Client: The site has one charged residue, an aspartate on a helix, beside loops rich in leucine and isoleucine. The target is a DUF2577 domain-containing protein from Eubacteriales: MFLPEIQLSIKNYLETIKLTDYVYGEITSLSPLRIKIDQKLELPDSVIILTSNVIEKKIIVGVEEITINEGLQINDKVILLRVEKGQKFIVLSKVV

My starting nanobody, numbered sequentially like the target, is: QVQLQESGGGLEQAGDSLRLSCAASGLTISGYTMGWFRQAPGKEREFVAYISANGDDTYYTNSVKGRFTISRDNAKNTVYLQMNSLKPEDTAVYYCARGYGPYSTRGSSNYAYWGQGTQVTVSS

Predicted complex (target, then binder):
């Protein structure tokens, strides 16, 4: 049987080490790159890692060029992977 | 062939000025954030400056703020780094990089294309 004090200490420790998890965010600026993940927390550009899923992509179909990803825009909503004990955030995809 | 080519590096005395150029071929810089990074011997590559796609937002690491100026000429497909008041601490290989889009960031992982670098050596 765990003591209530031990259980609280373990909970606080786990929250402190910021295990890998996903979070939602909203693009607030492209220059500098900023993503808001909480009412009070905006990620600076130094911790944001972009993926190919969120940058502009175009393909050629026959003689036509078709944009298949418009890239990130202000107010876009994204899902991020929090990694490296909360030191980096990987932008996995836009969400609808 | 896709290439970023830096030029203008050399040996300078402390207090001198030097202008680096980065010419792009096989890719455009228009619409992309451009950055300068540097790597001193035995150290990790560090951010120096970026300039936004349209040129209206620039940012500098604290150690070069007020001394270095990043600029771009989209018509010439070239980005520049004007380095004034050089210090021995500025000795490094300087790299030009193009981002993945208009996203202005200090994070080197968010730059897609890199030049080979140009050596800048500043003696006391």
């Amino acid at each position: 049987m765990f003591l209530p004090e031990i259980q609280l200490s373990i909970k606080n420790y786990l929250e402190t080490i910021k295990l890998t998890d996903y979070v939602y965010g909203e693009i607030t600026s492209l220059s500098p790159l900023r993503i808001k993940i909480d009412q009070k927390l905006e990620l600076p550009d130094s911790v944001i890692i972009l993926t190919s899923n969120v940058i502009e992509k175009k393909i050629i179909v026959g003689v036509e060029e078709i944009t298949i990803n418009e890239g990130l825009q202000i107010n876009d909503k994204v899902i991020l992977l929090r990694v490296e004990k909360g030191q980096k955030f990987i932008v996995l995809s836009k969400v609808v | 062939q896709v290439q970023l080519q830096e030029s203008g590096g050399g040996l300078e005395q402390a207090g001198d000025s030097l202008r680096l150029s980065c010419a792009a071929s096989g890719l455009t810089i228009s619409g992309y954030t451009m950055g300068w990074f540097r790597q001193a011997p035995g150290k990790e590559r560090e951010f120096v400056a970026y300039i936004s796609a349209n040129g209206d937002d620039t940012y500098y690491t604290n150690s070069v703020k007020g001394r270095f100026t990043i600029s771009r000429d989209n018509a010439k497909n070239t980005v520049y780094l004007q380095m004034n008041s050089l210090k021995p601490e500025d000795t490094a290989v300087y790299y030009c990089a193009r981002g993945y889009g208009p996203y202005s960031t200090r994070g080197s992982s968010n730059y897609a294309y890199w030049g080979q670098g140009t050596q800048v050596t500043v003696s006391s």

Consultant: Every structure and binding effect here is a prediction and may be mistaken.

Client: What about the nanobody mutations Tyr50→Trp, Asp57→Thr, Tyr103→Leu and Ser104→Lys? Tyr50 grazes target Ser31, to which Asp57 and Ser104 hydrogen-bond. Tyr103 nestles among target Leu30, Leu33, Leu50 and Leu72.

Consultant: This variant scores far below the start. No reliable complex emerges, and no single mutation can be blamed.

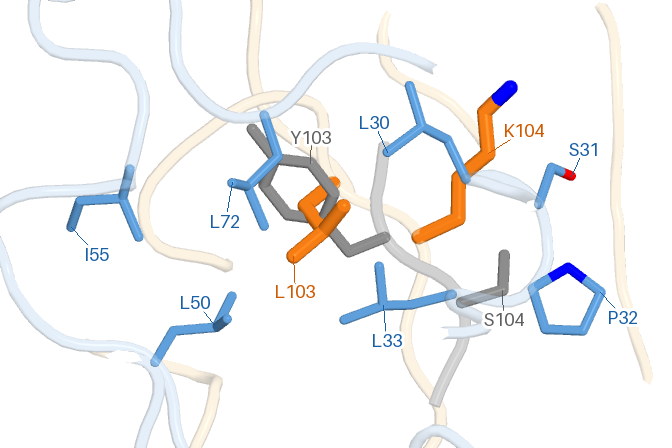
Tyr103→Leu and Ser104→Lys near target Ser31 and Leu50, with old side chains gray, new ones orange and target residues blue. These views use one predicted model apiece and draw its polar contacts as dashes; some don't hold up in repeat predictions, and the text doesn't count them.

Client: And Asp57→Ser alone, in CDR2, changing that partner of target Ser31?

Consultant: The predicted effect is strongly negative, leaving the pose uncertain. Serine is shorter and uncharged, and probably replaces the carboxylate poorly as a hydrogen-bond acceptor.

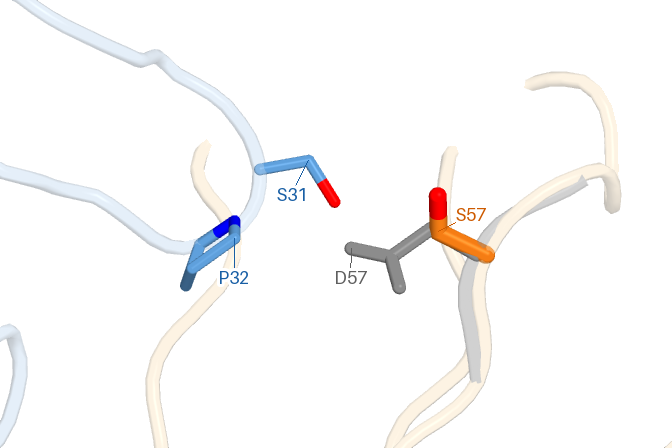
Asp57→Ser overlaid on the earlier pose, beside target Ser31 and Pro32.

Client: Ser104→Gly, in CDR3? Besides touching target Ser31, this serine pairs backbone to backbone with Leu30 and Leu33.

Consultant: It underperforms badly in silico, with no dependable placement. Glycine could keep those backbone bonds, so lost side-chain contact or added flexibility may matter in this sequence.

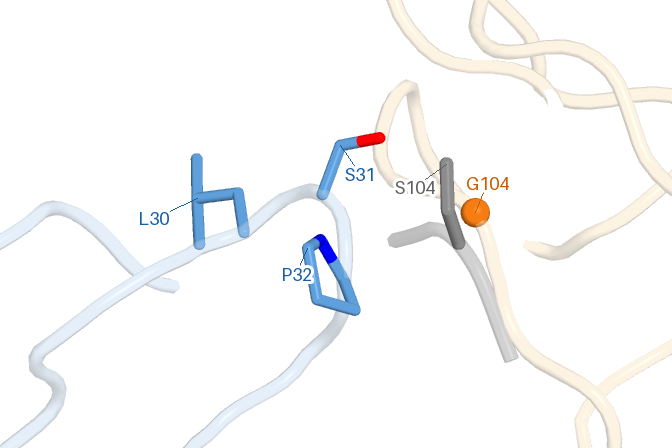
Ser104→Gly overlaid on the earlier pose, near target Leu30 and Ser31.

Client: Ser52 only brushes target Ser31. How does Ser52→Glu fare?

Consultant: It is far inferior by the score, and its docking is unresolved. A longer, charged side chain may crowd the target loop or repel the nanobody's Asp57.

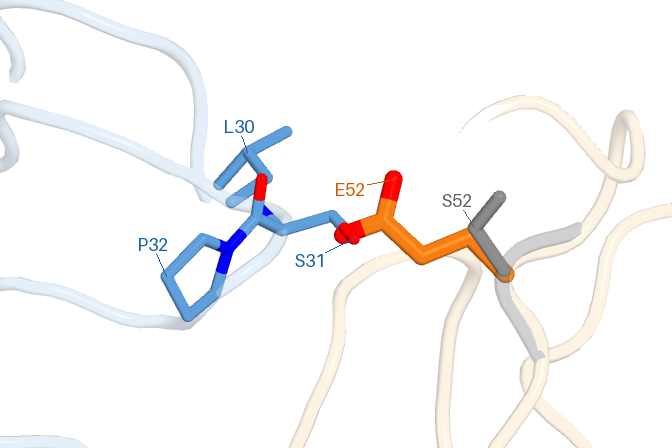
Ser52→Glu overlaid on the earlier pose, near target Ser31 and Pro32.

Client: Take Tyr100→Phe, Pro102→Leu and Ser104→Arg. Tyr100 rests against target Ile55, while Pro102 skims the Leu30 loop that Ser104 grips.

Consultant: Expect a much weaker binder, with no trustworthy pose. Arginine may be too bulky where the backbones meet, though it is not isolated here.

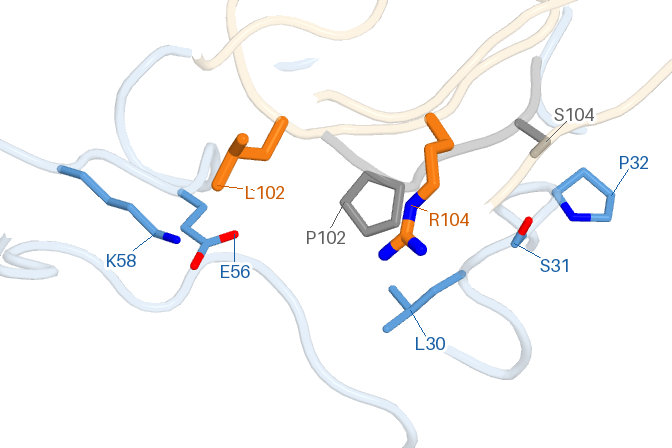
Ser104→Arg and Pro102→Leu near target Leu30, Ser31 and Glu56.

Client: What of Asp57→Gln, Tyr103→Leu, Thr105→Tyr and Arg106→Tyr? The first two positions contact target Ser31 and the leucines; the other two hydrogen-bond to Asp45.

Consultant: The variant falls far below the start by the score, without settling on the target. Several anchors change together, obscuring the cause.

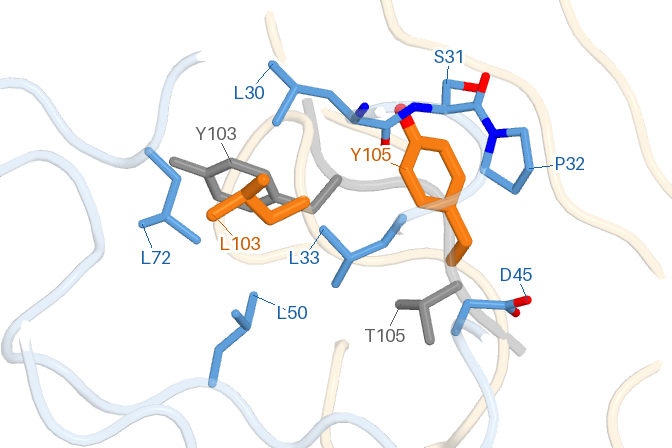
Tyr103→Leu and Thr105→Tyr overlaid on the earlier pose, near target Leu33, Asp45 and Leu50.

Client: Arg106→Thr? The arginine forms a salt bridge with target Asp45 and lies near target Arg34.

Consultant: It outperforms the start in silico and becomes the current lead. Thr106 hydrogen-bonds to Asp45 through both backbone and hydroxyl, and Thr105 now leans on that aspartate. Relieving repulsion from Arg34 plausibly outweighs losing the salt bridge.

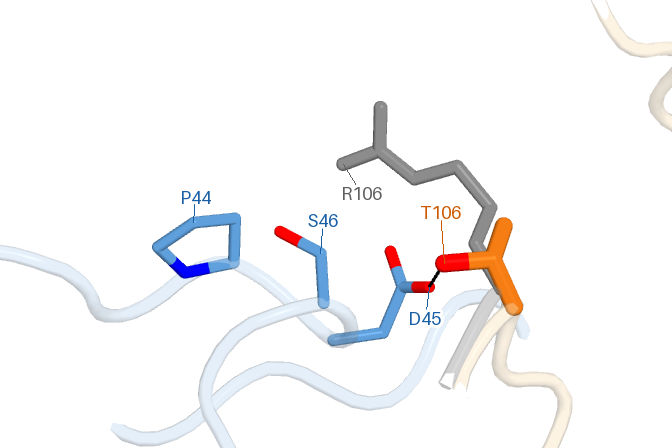
Arg106→Thr beside target Pro44, Asp45 and Ser46.

Client: On that lead, how about Asn54→Asp, Tyr100→Leu and Gly107→Pro? Only Tyr100 has a steady contact, with target Ile55.

Consultant: The predicted effect is positive, so all three carry forward. Leu100 reaches target Leu50 as well as Ile55, Pro107 meets Ser46, and Asp54 makes no lasting contact. Thr105 loses its bond to target Asp45 but touches Leu33. Added packing and a stiffer CDR3 may both help.

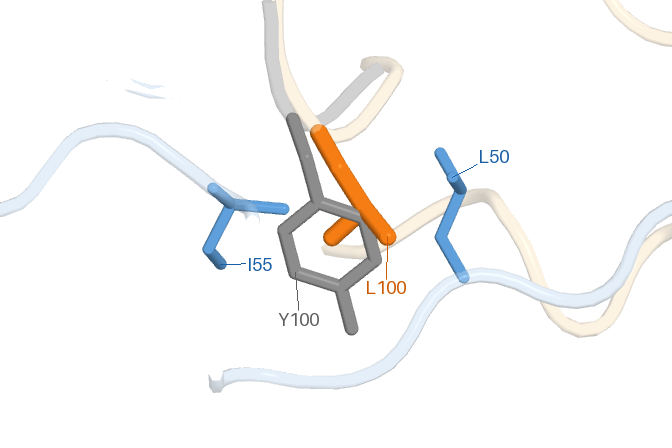
Tyr100→Leu beside target Leu50 and Ile55.

Client: Consider Asp57→Ser, Pro102→Ser, Ser104→Ala and Thr106→Pro. Three sit at the target's Ser31 loop, and Thr106 holds Asp45.

Consultant: This scores well below the current lead, with no credible arrangement. Proline lacks the backbone NH that could bond to Asp45, and Asp57→Ser is already unfavorable alone.

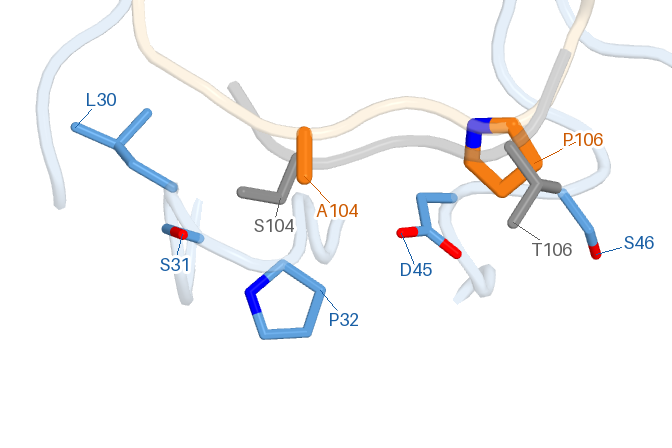
Ser104→Ala and Thr106→Pro near target Ser31 and Asp45.

Client: And Leu100→Ile, Pro102→Asn, Ser104→Gly and Ser109→Arg? Leu100 covers target Leu50 and Ile55, Pro102 and Ser104 adjoin Ser31, and Ser109 grazes Ile49.

Consultant: A much weaker binder is expected. With the pose undetermined, contacts offer no explanation.

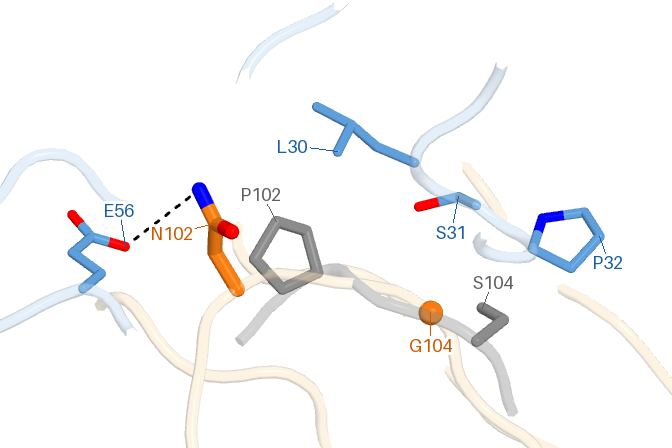
Ser104→Gly and Pro102→Asn near target Leu30, Ser31 and Glu56.

Client: What about Asp57→Asn, Tyr103→Ala, Thr106→Val and Asn110→Asp? These positions hydrogen-bond, respectively, to target Ser31, the Leu72 backbone, Asp45, and the Ile48 and Leu50 backbone.

Consultant: It is greatly inferior by the score and finds no convincing fit. Alanine probably leaves the leucine cluster unfilled, while valine and aspartate remove hydrogen-bond donors.

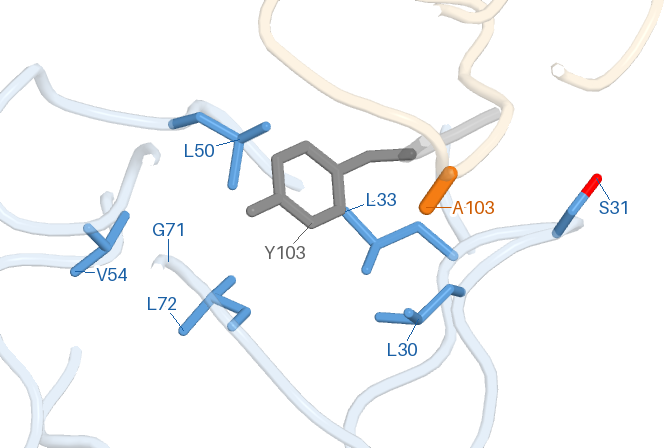
Tyr103→Ala overlaid on the earlier pose, among target Leu30, Leu33, Leu50 and Leu72.

Client: Tyr50→Phe? The nanobody's Tyr50 lightly touches target Ser31, Pro32 and Asp45.

Consultant: It underperforms the current lead by a wide margin in silico. Phe50 still brushes Pro32 and Asp45, but both it and Asp57 lose contact with Ser31. The tyrosine hydroxyl may help organize this polar corner.

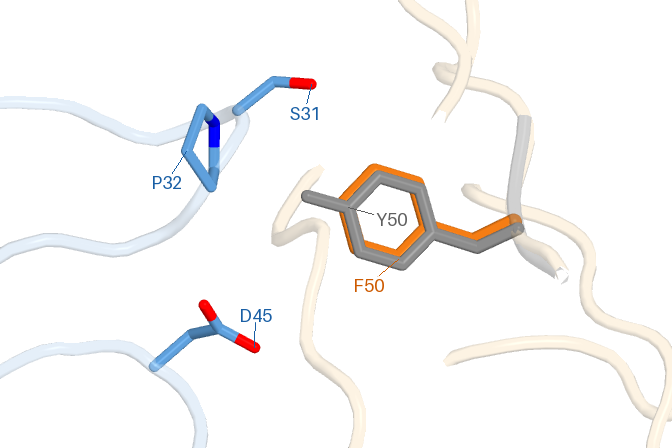
Tyr50→Phe near target Ser31, Pro32 and Asp45.

Client: Take Ala53→Pro, Leu100→Val, Ser104→Gly and Ser109→Ala. Ala53 has no stable contact, Leu100 meets target Leu50 and Ile55, Ser104 grips the Ser31 loop, and Ser109 skims Ile49.

Consultant: The variant scores above the current lead and replaces it. Gly104 keeps the backbone pairing and bonds to target Ser31 through its own backbone. Ala109 and Pro107 press against Ile49, Val100 retains only Ile55, Pro53 stays clear, and Thr105 loses its packing. Better coverage of Ile49 may contribute. Since Ser104→Gly alone is unfavorable in the starting design, its effect apparently depends on context.

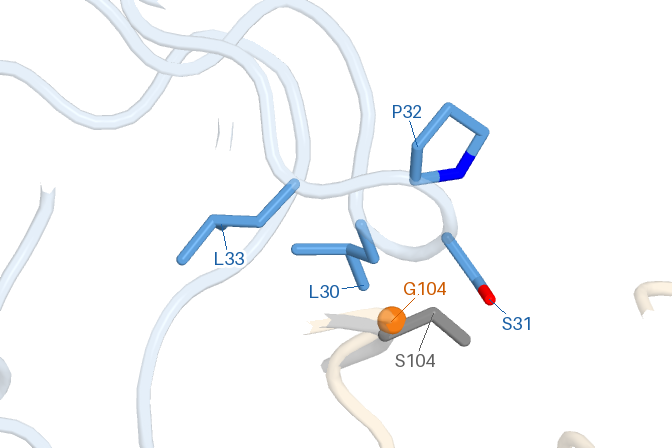
Ser104→Gly beside target Leu30, Ser31 and Leu33.

Client: Then Gly104→Met, where the backbone pairs with target Leu30 and Leu33?

Consultant: The predicted effect is sharply negative. The nanobody docks differently, with Met104 against target Arg34 and Pro44 and backbone-bonded to Glu42. The original spot likely lacks room for a long side chain.

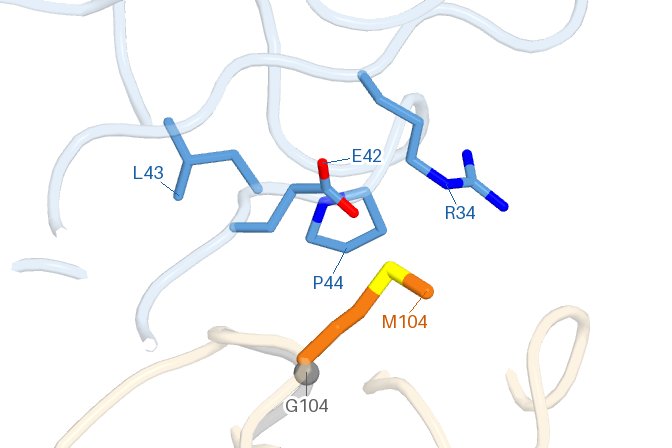
Gly104→Met with the old binder overlaid on the new pose, near target Arg34, Glu42 and Pro44.

Client: Val100→Ser, Tyr103→Phe and Gly104→Leu? These positions contact target Ile55, the leucine cluster and the Ser31 loop.

Consultant: That is expected to be a far weaker binder, with no well-defined complex. Phenylalanine cannot hydrogen-bond to the Leu72 backbone, serine is less hydrophobic, and leucine adds bulk; any could contribute.

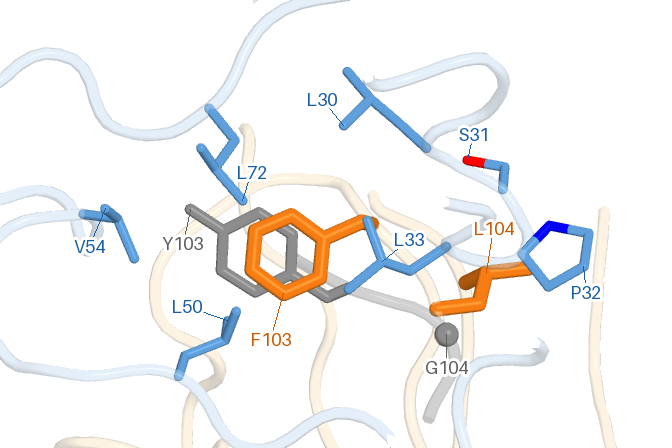
Tyr103→Phe and Gly104→Leu near target Ser31, Leu50 and Leu72.

Client: How about Asn110→His? The asparagine bonds to the backbone of target Ile48 and Leu50.

Consultant: It scores far below the current lead. His110 still touches Leu50 but bonds only to Ile48. Pro107 and Ala109 leave target Ile49, and Gly104 loses its Ser31 bond. Although Tyr103 gains a bond to target Val54 and Thr105 meets Asp45, the ring seems a poor substitute for an amide bridging two backbone groups.

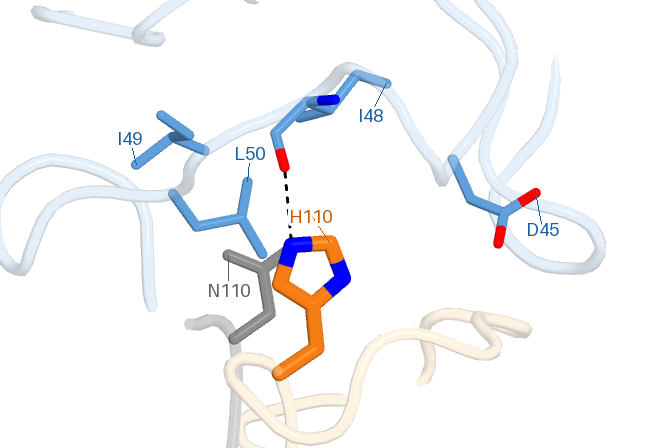
Asn110→His beside target Ile48, Ile49 and Leu50.

Client: And Pro102→Asp, Gly104→Asp, Thr106→Gln and Pro107→Arg? The first pair adjoins target Ser31, the second contacts Asp45, and Pro107 also touches Ser46 and Ile49.

Consultant: It underperforms heavily in silico, and its position is unclear. Placing charges against a largely nonpolar surface may be costly.

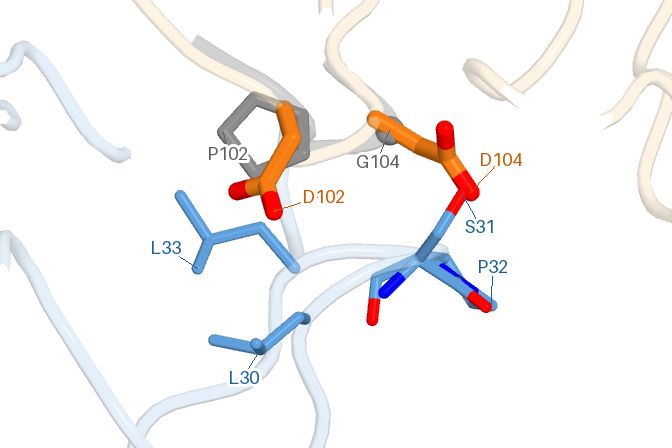
Gly104→Asp and Pro102→Asp overlaid on the earlier pose, near target Leu30, Ser31 and Leu33.

Client: Which design comes out best?

Consultant: The one carrying Ala53→Pro, Asn54→Asp, Tyr100→Val, Ser104→Gly, Arg106→Thr, Gly107→Pro and Ser109→Ala. It scores far above the start, with a confidently predicted interface: QVQLQESGGGLEQAGDSLRLSCAASGLTISGYTMGWFRQAPGKEREFVAYISPDGDDTYYTNSVKGRFTISRDNAKNTVYLQMNSLKPEDTAVYYCARGVGPYGTTPSANYAYWGQGTQVTVSS

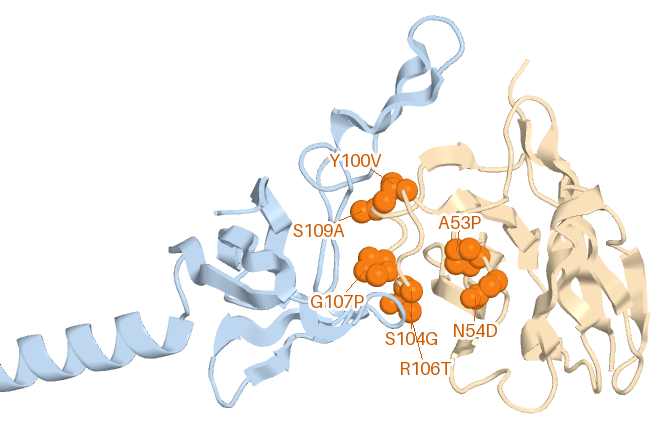
The final complex, target pale blue and binder pale orange, with side chains that differ from the start as orange spheres.

Client: What does this target want from a binder?

Consultant: The predictions favor a CDR3 combining backbone hydrogen bonds with compact hydrophobic packing. Tyr103 fills the target's leucine cluster and bonds to Leu72, though it is never mutated alone. Position 104 needs to be small to pair with target Leu30 and Leu33, with glycine favored only in some company. Neutral Thr106 suits target Asp45, and Asn110 bridges the Ile48 and Leu50 backbone. Nonpolar Val100, Pro107 and Ala109 cover target Ile55 and Ile49, although their individual contributions are unresolved. In CDR2, the predictions favor keeping Asp57, Tyr50 and Ser52 around target Ser31. They argue against bulk at 104, a ring at 110, glutamate at 52 and positive charge at 106, near target Arg34.